# Side-chain recognition between a minibinder and a STAS domain

The target was a STAS domain-containing protein from Amycolatopsis.

Target sequence: MLPGQRVPGEKPDLAVSTCRRKDGVLILTAVGEIDAATVGRFRTELSGACVKGRHVILDLSGVGFLSCAGLQALEEANAASPRFSVIVKTALVSRILDVSGVGADLDVRWDVEDVML

Starting minibinder sequence: PTEAERLAEEIKEKYGLTEEERKELAEVLEAIKNKEPPEDIADRLGQLLEYIEKNNPKVSEEKVEELMDELFEIAEKGFEAMQ

Computed backbone of the complex, before any changes:
């Protein structure tokens, strides 16, 4: 087995998709888990979306776990784009954001419609 | 036994945790007492709760939510919140 190799047949448990709302807001939707195996891809997708000045909504409503590295990626995105909002609906992710202190600096919302351009 | 070990044992009995889950909980509680970084604490609690949910049939989904609330309260406010 090669060093650092994940099980070859095991896919990362994270799907990220994008859509553009008619007011120009880019919505990234993540489904799955943001952990050591998936966080690199998550961060790449998120940083690519957060080009300077773009309004980005990150929808984490389908995310079941958010690692320390994932929290750092949120902080990086928030610093890169002052128009950055995060949708959180699961209790575990909400409590992770609260206890880590990361949520205090984020625009955390229940629904995409709560985010106005 | 440390405060963290005593509390972990109380929580184990309350929720029906395994001895392995109790040991990991005690380590996380010790980390909280030692004021380790909150991001690391949240990560470890989340992993423990996910493990319990997936692997411990004695802990129902409702009990996982109760346990989650209790543990994250301790992480946020420290051991004094348990008095």
């Amino acid at each position: 087995m090669l060093p650092g190799q994940r099980v070859p047949g095991e896919k990362p448990d994270l799907a990220v998709s994008t859509c553009r709302r008619k007011d120009g807001v880019l919505i990234l939707t993540a489904v799955g888990e943001i952990d050591a195996a998936t966080v690199g891809r998550f961060r790449t997708e998120l940083s690519g979306a957060c080009v300077k000045g773009r309004h980005v909504i990150l929808d984490l409503s389908g995310v079941g776990f958010l690692s320390c590295a994932g929290l750092q990626a949120l902080e990086e995105a928030n610093a890169a784009s002052p128009r950055f909002s995060v949708i959180v609906k699961t209790a575990l992710v909400s409590r992770i954001l609260d206890v880590s202190g990361v949520g205090a600096d984020l625009d955390v919302r229940w629904d995409v419609e709560d985010v106005m351009l | 036994p440390t405060e963290a070990e005593r509390l972990a044992e109380e929580i184990k009995e309350k929720y029906g945790l395994t001895e392995e889950e109790r040991k990991e909980l005690a380590e996380v509680l010790e980390a909280i007492k030692n004021k380790e970084p909150p991001e690391d604490i949240a990560d470890r609690l989340g992993q423990l709760l996910e493990y319990i949910e997936k692997n411990n049939p004695k802990v129902s989904e409702e009990k996982v939510e109760e346990l989650m609330d209790e543990l994250f309260e301790i992480a946020e406010k420290g051991f004094e919140a348990m008095q």

All structures and binding changes described here were computed rather than measured, and reflect how a predictive model judged each variant's interface.

## Charged positions on binder helices 3 and 4

The first mutant carried Asp43→Gly in binder helix 3. The starting design could not be placed reliably on the target, so Asp43 had no assignable partners. The predicted interaction suffered, and the starting sequence remained the working design. The mutant's placement was also uncertain, leaving no contacts to explain the loss, although glycine generally destabilizes helices.

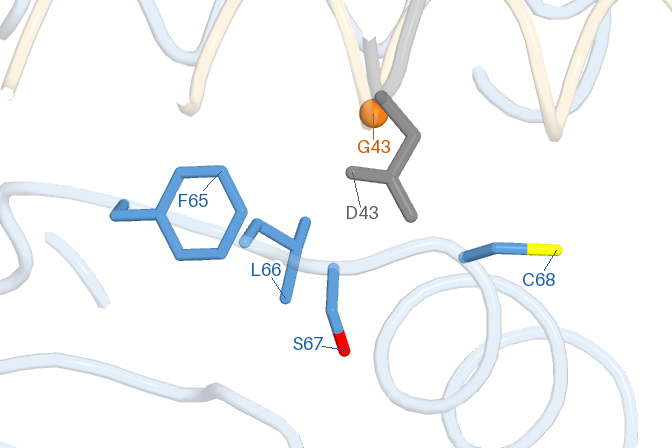
Asp43→Gly, with the old side chain in gray, the new residue in orange and target Phe65, Leu66, Ser67 and Cys68 in blue. Dashes in these pictures mark polar contacts in a single prediction; the text goes by what most predictions agree on, which may be fewer bonds.

Lys54→Glu in helix 3 was paired with Phe72→Val in helix 4, again at positions with unknown partners. This variant probably bound less strongly, according to the model, and was set aside. It had no dependable binding geometry, and the effects of the charge reversal and the lost aromatic ring could not be separated.

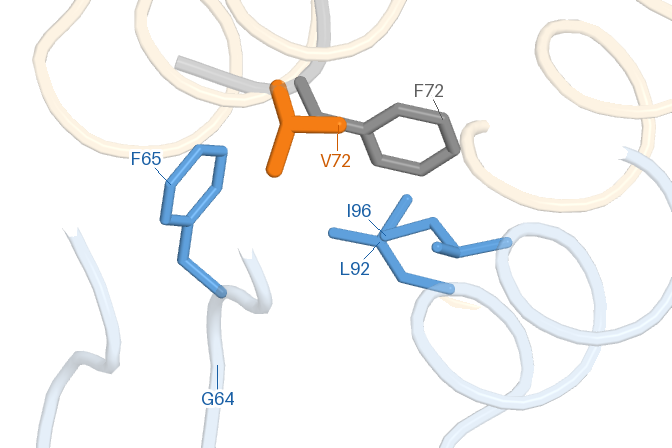
Phe72→Val near target Gly64, Phe65, Leu92 and Ile96, with the old binder overlaid on the new pose.

The next mutant combined Phe72→Val with Glu39→His in helix 3, where the original contacts were equally undefined. Its modelled grip on the target loosened, and its position stayed unresolved. Two weaker mutants now shared Phe72→Val, which suggested that the ring mattered, but neither isolated that mutation.

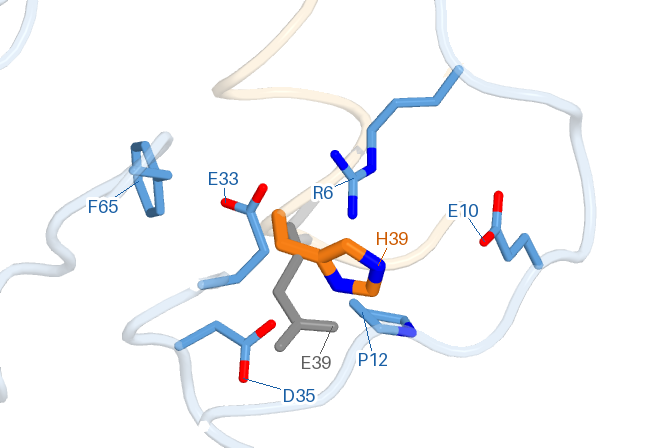
Glu39→His near target Arg6, Glu10, Glu33, Asp35 and Phe65, with the old binder overlaid on the new pose.

Glu50→Arg reversed the charge of another helix 3 residue with no established partner. The predicted interaction gained greatly in strength, and this mutant became the working design. The binder now had a defined position, in which Arg50 formed a salt bridge with target Glu33 and lay against target Phe65. A likely explanation was that glutamate had repelled this acidic spot, whereas arginine offered a complementary charge.

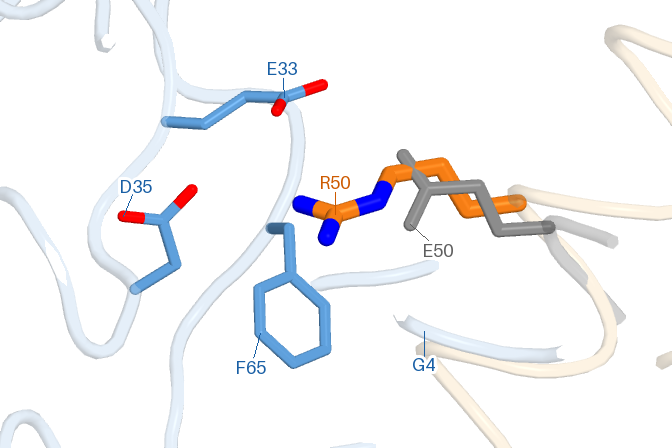
Glu50→Arg with target Gly4, Glu33, Asp35 and Phe65.

Glu66→Lys reversed a charge in helix 4, at a residue that made no lasting contact with the target. Computed binding stayed about where it was, and the mutation was not kept. Lysine found no partner either, so charge here probably mattered little. Binder Tyr51 lost its packing against target Pro3 without evident cost.

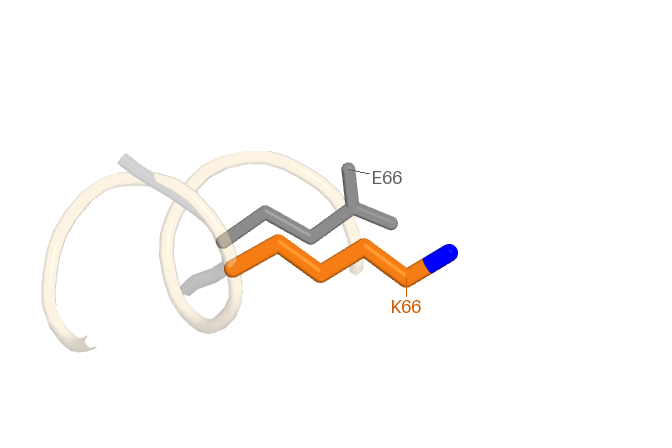
Glu66→Lys, with no target residue near enough to be drawn.

## The middle of helix 3 and the target's N-terminus

Gly46→Val added a branched side chain where the binder's glycine had only grazed target Phe65, Leu92 and Ile96. The predicted interaction suffered badly, and the binder could no longer be positioned with confidence. Glycine probably let helix 3 lie close against this hydrophobic surface, with no space to spare for a side chain.

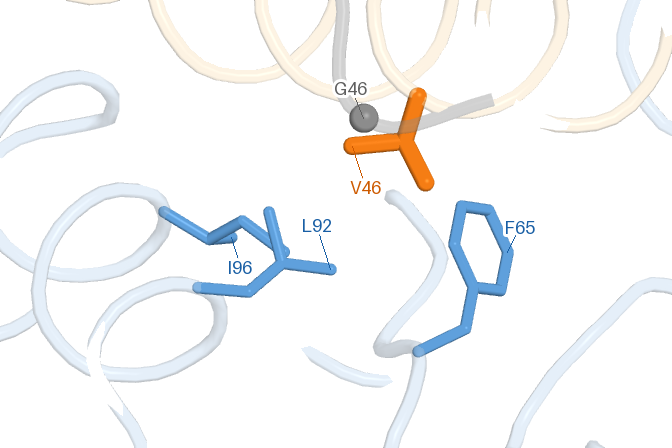
Gly46→Val with target Phe65, Leu92 and Ile96.

Thr18→Ser changed a binder loop residue with no stable target contact, while Glu20→Lys changed a helix 2 residue that brushed target Leu2. The variant was predicted to bind about as strongly as the working design and was not retained. Neither new residue engaged the target, and binder Glu24 came away from target Pro3, suggesting that these peripheral contacts contributed little.

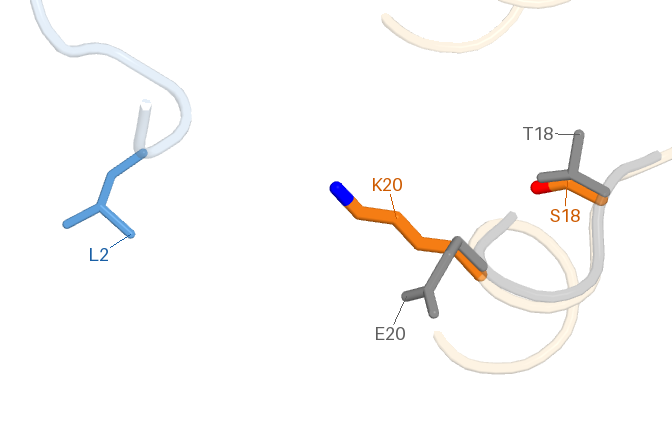
Glu20→Lys and Thr18→Ser with target Leu2.

## Around target Cys68 and Val99

Glu39→Ser and Glu76→Arg were made together. Binder Glu39 had rested on target Leu71 near target Glu75, and binder Glu76 on target Val99 near target Asp98. The modelled grip tightened, and both mutations entered the working design. Ser39 lightly touched target Cys68, Leu71 and Ser100, as Arg76 did target Asp98 and Val99. Binder Phe79 gained packing against Val99, while binder Ala42 lost it. Relief of repulsion between acidic groups was the likely benefit, though neither mutation could be credited alone.

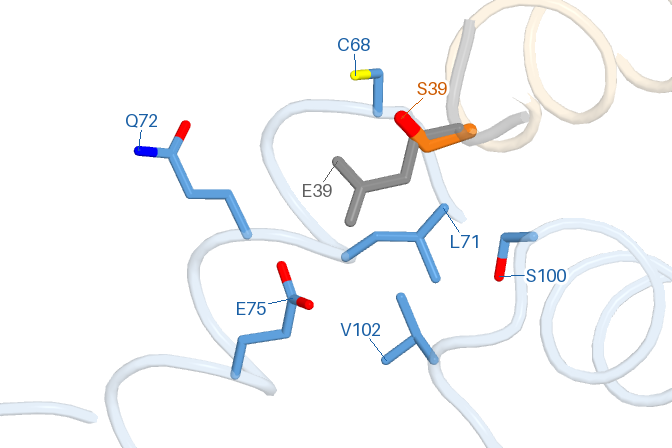
Glu39→Ser with target Cys68, Leu71, Glu75 and Ser100.

Ala42→Leu enlarged a helix 3 residue that had sat against target Ile96. The predicted interaction gained strength, and the mutation was carried forward. Leu42 reached target Cys68, Val99 and Ser100. Binder Ser39, Leu48 and Leu49 also settled against target Cys68, Pro3 and Leu92, respectively. Leucine apparently filled space that alanine had left open and helped to seat the whole helix.

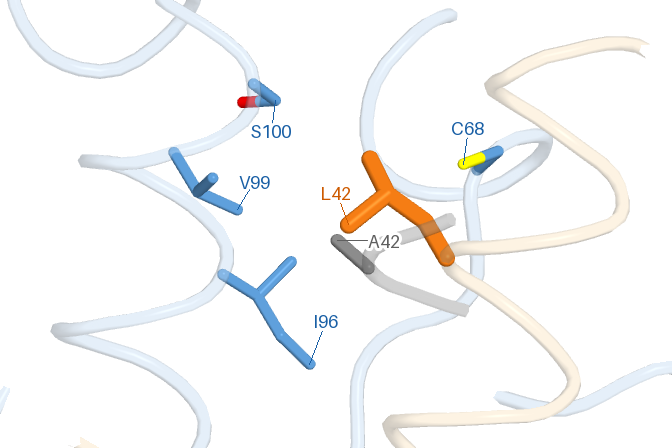
Ala42→Leu with target Cys68, Ile96, Val99 and Ser100.

## Target Phe65, Leu92 and their surroundings

Gly46→Phe introduced an aromatic ring where the binder had made glancing contact with target Phe65 and Leu92. Computed binding got far worse. The ring lay against target Phe65 and Ile96, but binder Glu20, Leu42 and Leu48 lost their packing with target Leu2, Ser100 and Pro3, respectively. It probably acted as a wedge, making local contacts at the expense of the wider fit.

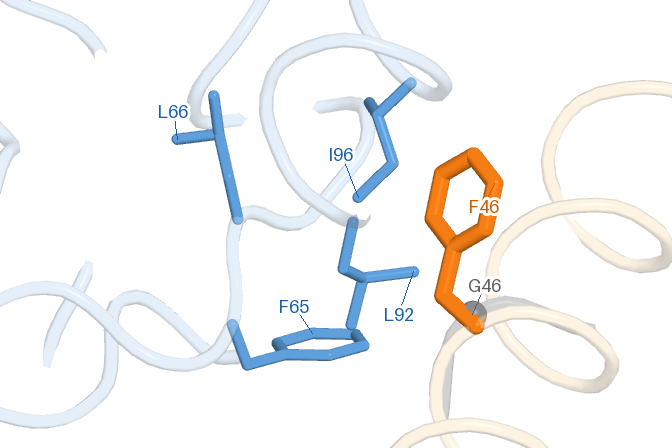
Gly46→Phe with target Phe65, Leu66, Leu92 and Ile96.

Gln47→Ile and Glu65→Pro replaced binder residues that had leaned on target Phe65 and Ala91, respectively. The predicted interaction was essentially unaffected, and neither was adopted. Ile47 kept the contact with Phe65, Pro65 skimmed target Arg95, and binder Tyr51 lost its hydrogen bond to the backbone of target Met1. Proline usually strains a helix, but no net penalty appeared in this pairing.

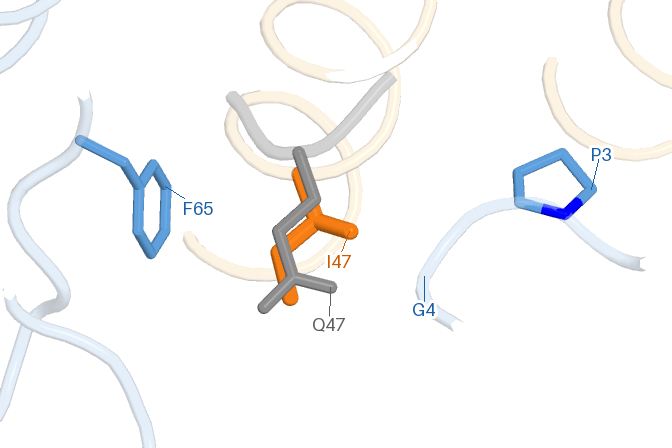
Gln47→Ile with target Pro3, Gly4 and Phe65.

Glu65→Trp placed a large ring at the same helix 4 position, where glutamate had touched target Ala91. The model indicated that this variant probably bound less strongly. Trp65 still met Ala91, but binder Met68 left target Arg95, and the Tyr51 hydrogen bond disappeared. Binder Arg76 traded its packing against target Val99 for a salt bridge with target Asp98. The added bulk may have disturbed the seating of helix 4.

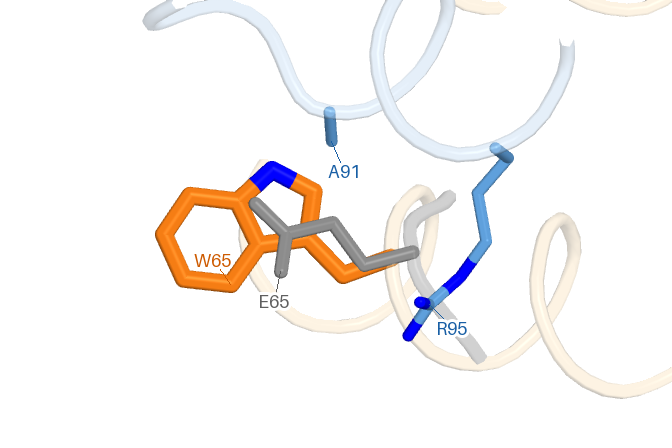
Glu65→Trp with target Ala91 and Arg95.

Gln47→Arg, at the residue adjoining target Phe65, was combined with Asn55→Tyr, at one with no persistent partner. The modelled grip neither tightened nor loosened appreciably, so the working design stood. Arg47 retained Phe65 and hydrogen-bonded to the backbone of target Gly4, while Tyr55 grazed target Val7. Binder Glu20 and Glu21 gained contact with target Pro3, but Glu20, Leu48 and Tyr51 each gave up an interaction with the target's N-terminus. These gains and losses may have cancelled.

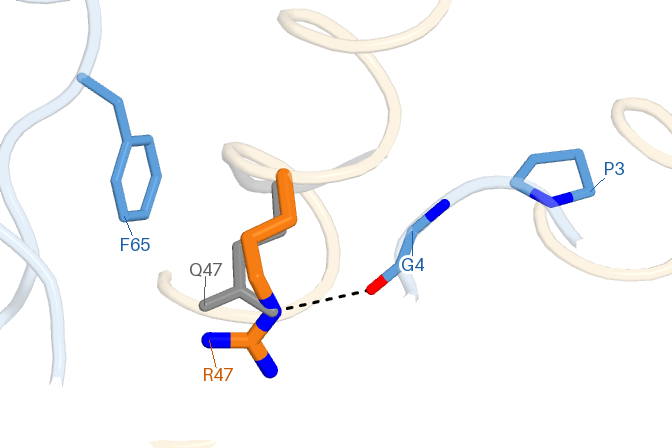
Gln47→Arg with target Pro3, Gly4 and Phe65.

Leu49→Tyr altered a helix 3 residue that had nestled against target Leu92. The predicted interaction lost strength against the working design. Tyr49 still touched Leu92, and binder Gln47 reached target Pro3. However, binder Leu42 parted from target Val99, binder Glu65 left target Ala91, and the Tyr51 hydrogen bond was lost. The longer, more polar tyrosine seemed to fit this hydrophobic site less well.

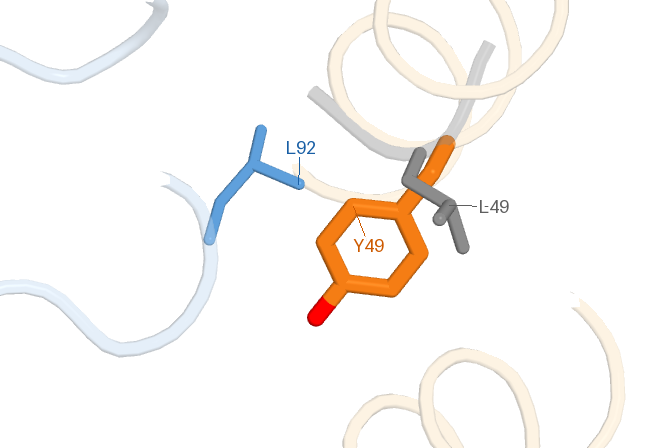
Leu49→Tyr with target Leu92.

Gly46→Asn put a small polar side chain where glycine had just reached target Phe65 and Leu92. Computed binding got much worse. Asn46 pressed against both residues and hydrogen-bonded to the backbone of target Leu66, yet binder Glu20, Leu48 and Tyr51 lost interactions with the target's N-terminus. Polar and nonpolar replacements had now fared alike, pointing to size as the probable difficulty.

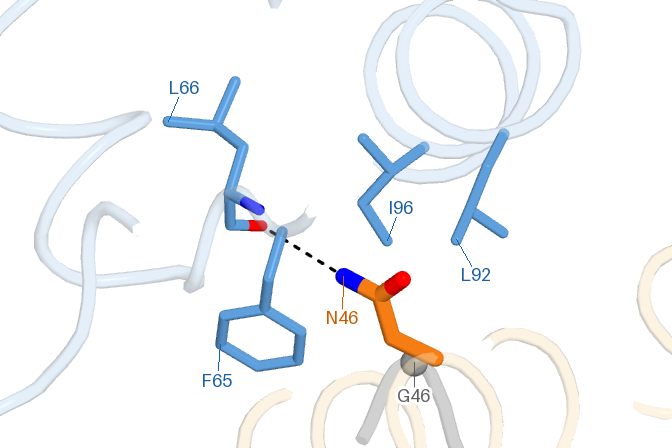
Gly46→Asn with target Phe65, Leu66, Leu92 and Ile96.

Glu20→Leu was then combined with Leu49→Tyr. Glu20 had lain against target Met1 and Leu2 and hydrogen-bonded to their backbone, while Leu49 had contacted target Leu92. The predicted interaction suffered. Leu20 had no stable partner, and Tyr49 stayed on Leu92. Binder Leu42, Leu48 and Tyr51 lost contacts, although binder Arg76 formed a salt bridge with target Asp98. Since Leu49→Tyr had been unfavorable alone, the decline could not be assigned to Glu20→Leu.

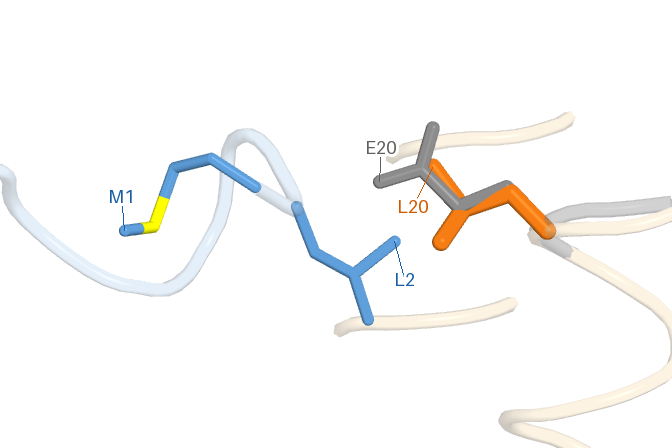
Glu20→Leu with target Met1 and Leu2.

Gly46→Leu, at the light contact with target Phe65 and Leu92, was paired with Tyr51→Ile. Tyr51 had rested on target Met1 and Pro3 and hydrogen-bonded to the Met1 backbone. The variant was predicted to bind far less strongly. The binder shifted, with Leu46 against target Phe65 and Ile96 and Ile51 disengaged. Binder Glu53 met target Leu92, while binder Leu42 left target Val99 and Ser100. Crowding at position 46 was again plausible, though removing the tyrosine may have contributed.

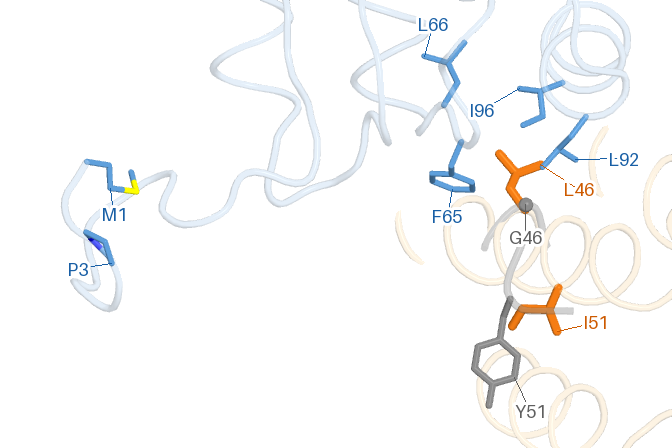
Gly46→Leu and Tyr51→Ile with target Met1, Pro3, Phe65, Leu92 and Ile96.

Arg50→Gly and Arg76→Lys replaced two binder arginines. Arg50 had paired with target Glu33 and lain along target Gly64 and Leu92, while Arg76 had contacted target Val99. The modelled grip loosened. Gly50 made only faint contact with Leu92, as did Lys76 with target Asp98. Loss of the salt bridge was a likely cause, but reduced packing at either position could also have mattered.

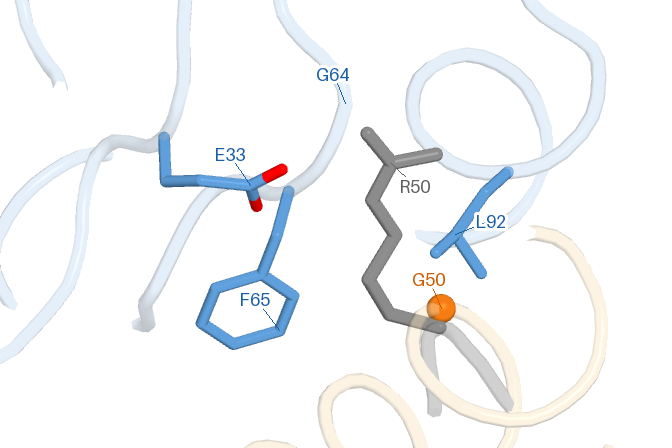
Arg50→Gly with target Glu33, Gly64, Phe65 and Leu92.

Gln47→Phe substituted an aromatic ring for the glutamine beside target Phe65. The predicted interaction kept roughly the strength of the working design, and the mutation was not adopted. Phe47 spanned target Pro3, Gly4 and Phe65, while binder Glu20 lost its packing against target Leu2 and Tyr51 lost its hydrogen bond. As with isoleucine and arginine, the position appeared to accept different chemistry without rewarding it.

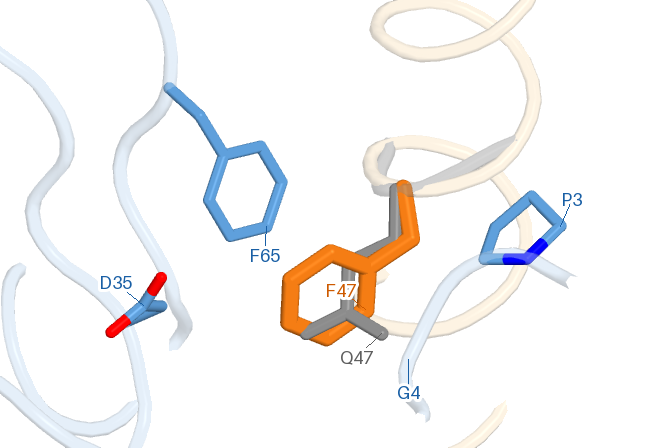
Gln47→Phe with target Pro3, Gly4, Asp35 and Phe65.

## The interface as a whole

The best design overall carried Glu39→Ser, Ala42→Leu, Glu50→Arg and Glu76→Arg. It was predicted to bind far better than the starting design, through a confidently modelled interface.

Final minibinder sequence: PTEAERLAEEIKEKYGLTEEERKELAEVLEAIKNKEPPSDILDRLGQLLRYIEKNNPKVSEEKVEELMDELFEIARKGFEAMQ

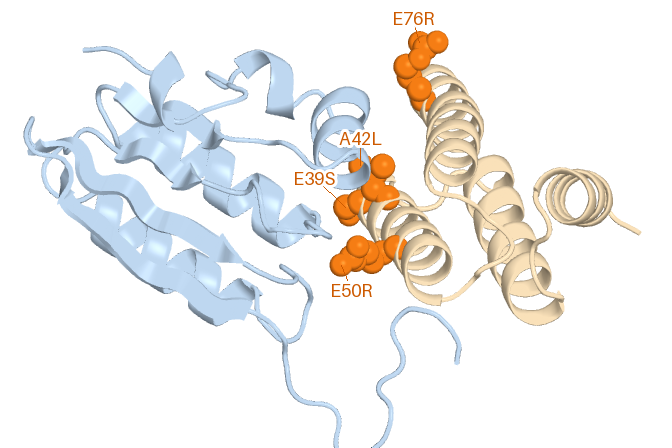
The final complex, with the target in pale blue, the binder in pale orange and the side chains that differ from the start as orange spheres.

The predictions favored a binder that laid helices 3 and 4 across the target's hydrophobic surface at Phe65, Leu92, Ile96 and Val99. On helix 3, they favored leucine at position 42 to reach target Cys68 and Val99, and leucine over tyrosine at 49 against target Leu92. Between them, glycine was strongly preferred at 46, probably because it allowed close approach. On helix 4, binder Met68, Phe72 and Phe79 supplied nonpolar packing, although none was tested alone.

Around this core, the predictions favored complementary charge. Arginine at binder position 50, opposite target Glu33, gave the largest gain. Serine at 39 and arginine at 76 were jointly preferred to glutamates near target Glu75 and Asp98. Aspartate was preferred to glycine at 43, where it hydrogen-bonded to the backbone of target Cys68 in the final model. Binder Asp69, never varied, formed a salt bridge with target Arg95. Binder positions 47 and 66 were tolerant, and several contacts with the target's N-terminus came and went at little apparent cost.

The features to avoid, by these predictions, were acidic side chains facing the target's acidic residues, bulky aromatic rings at binder positions 49 and 65, and above all a side chain at position 46.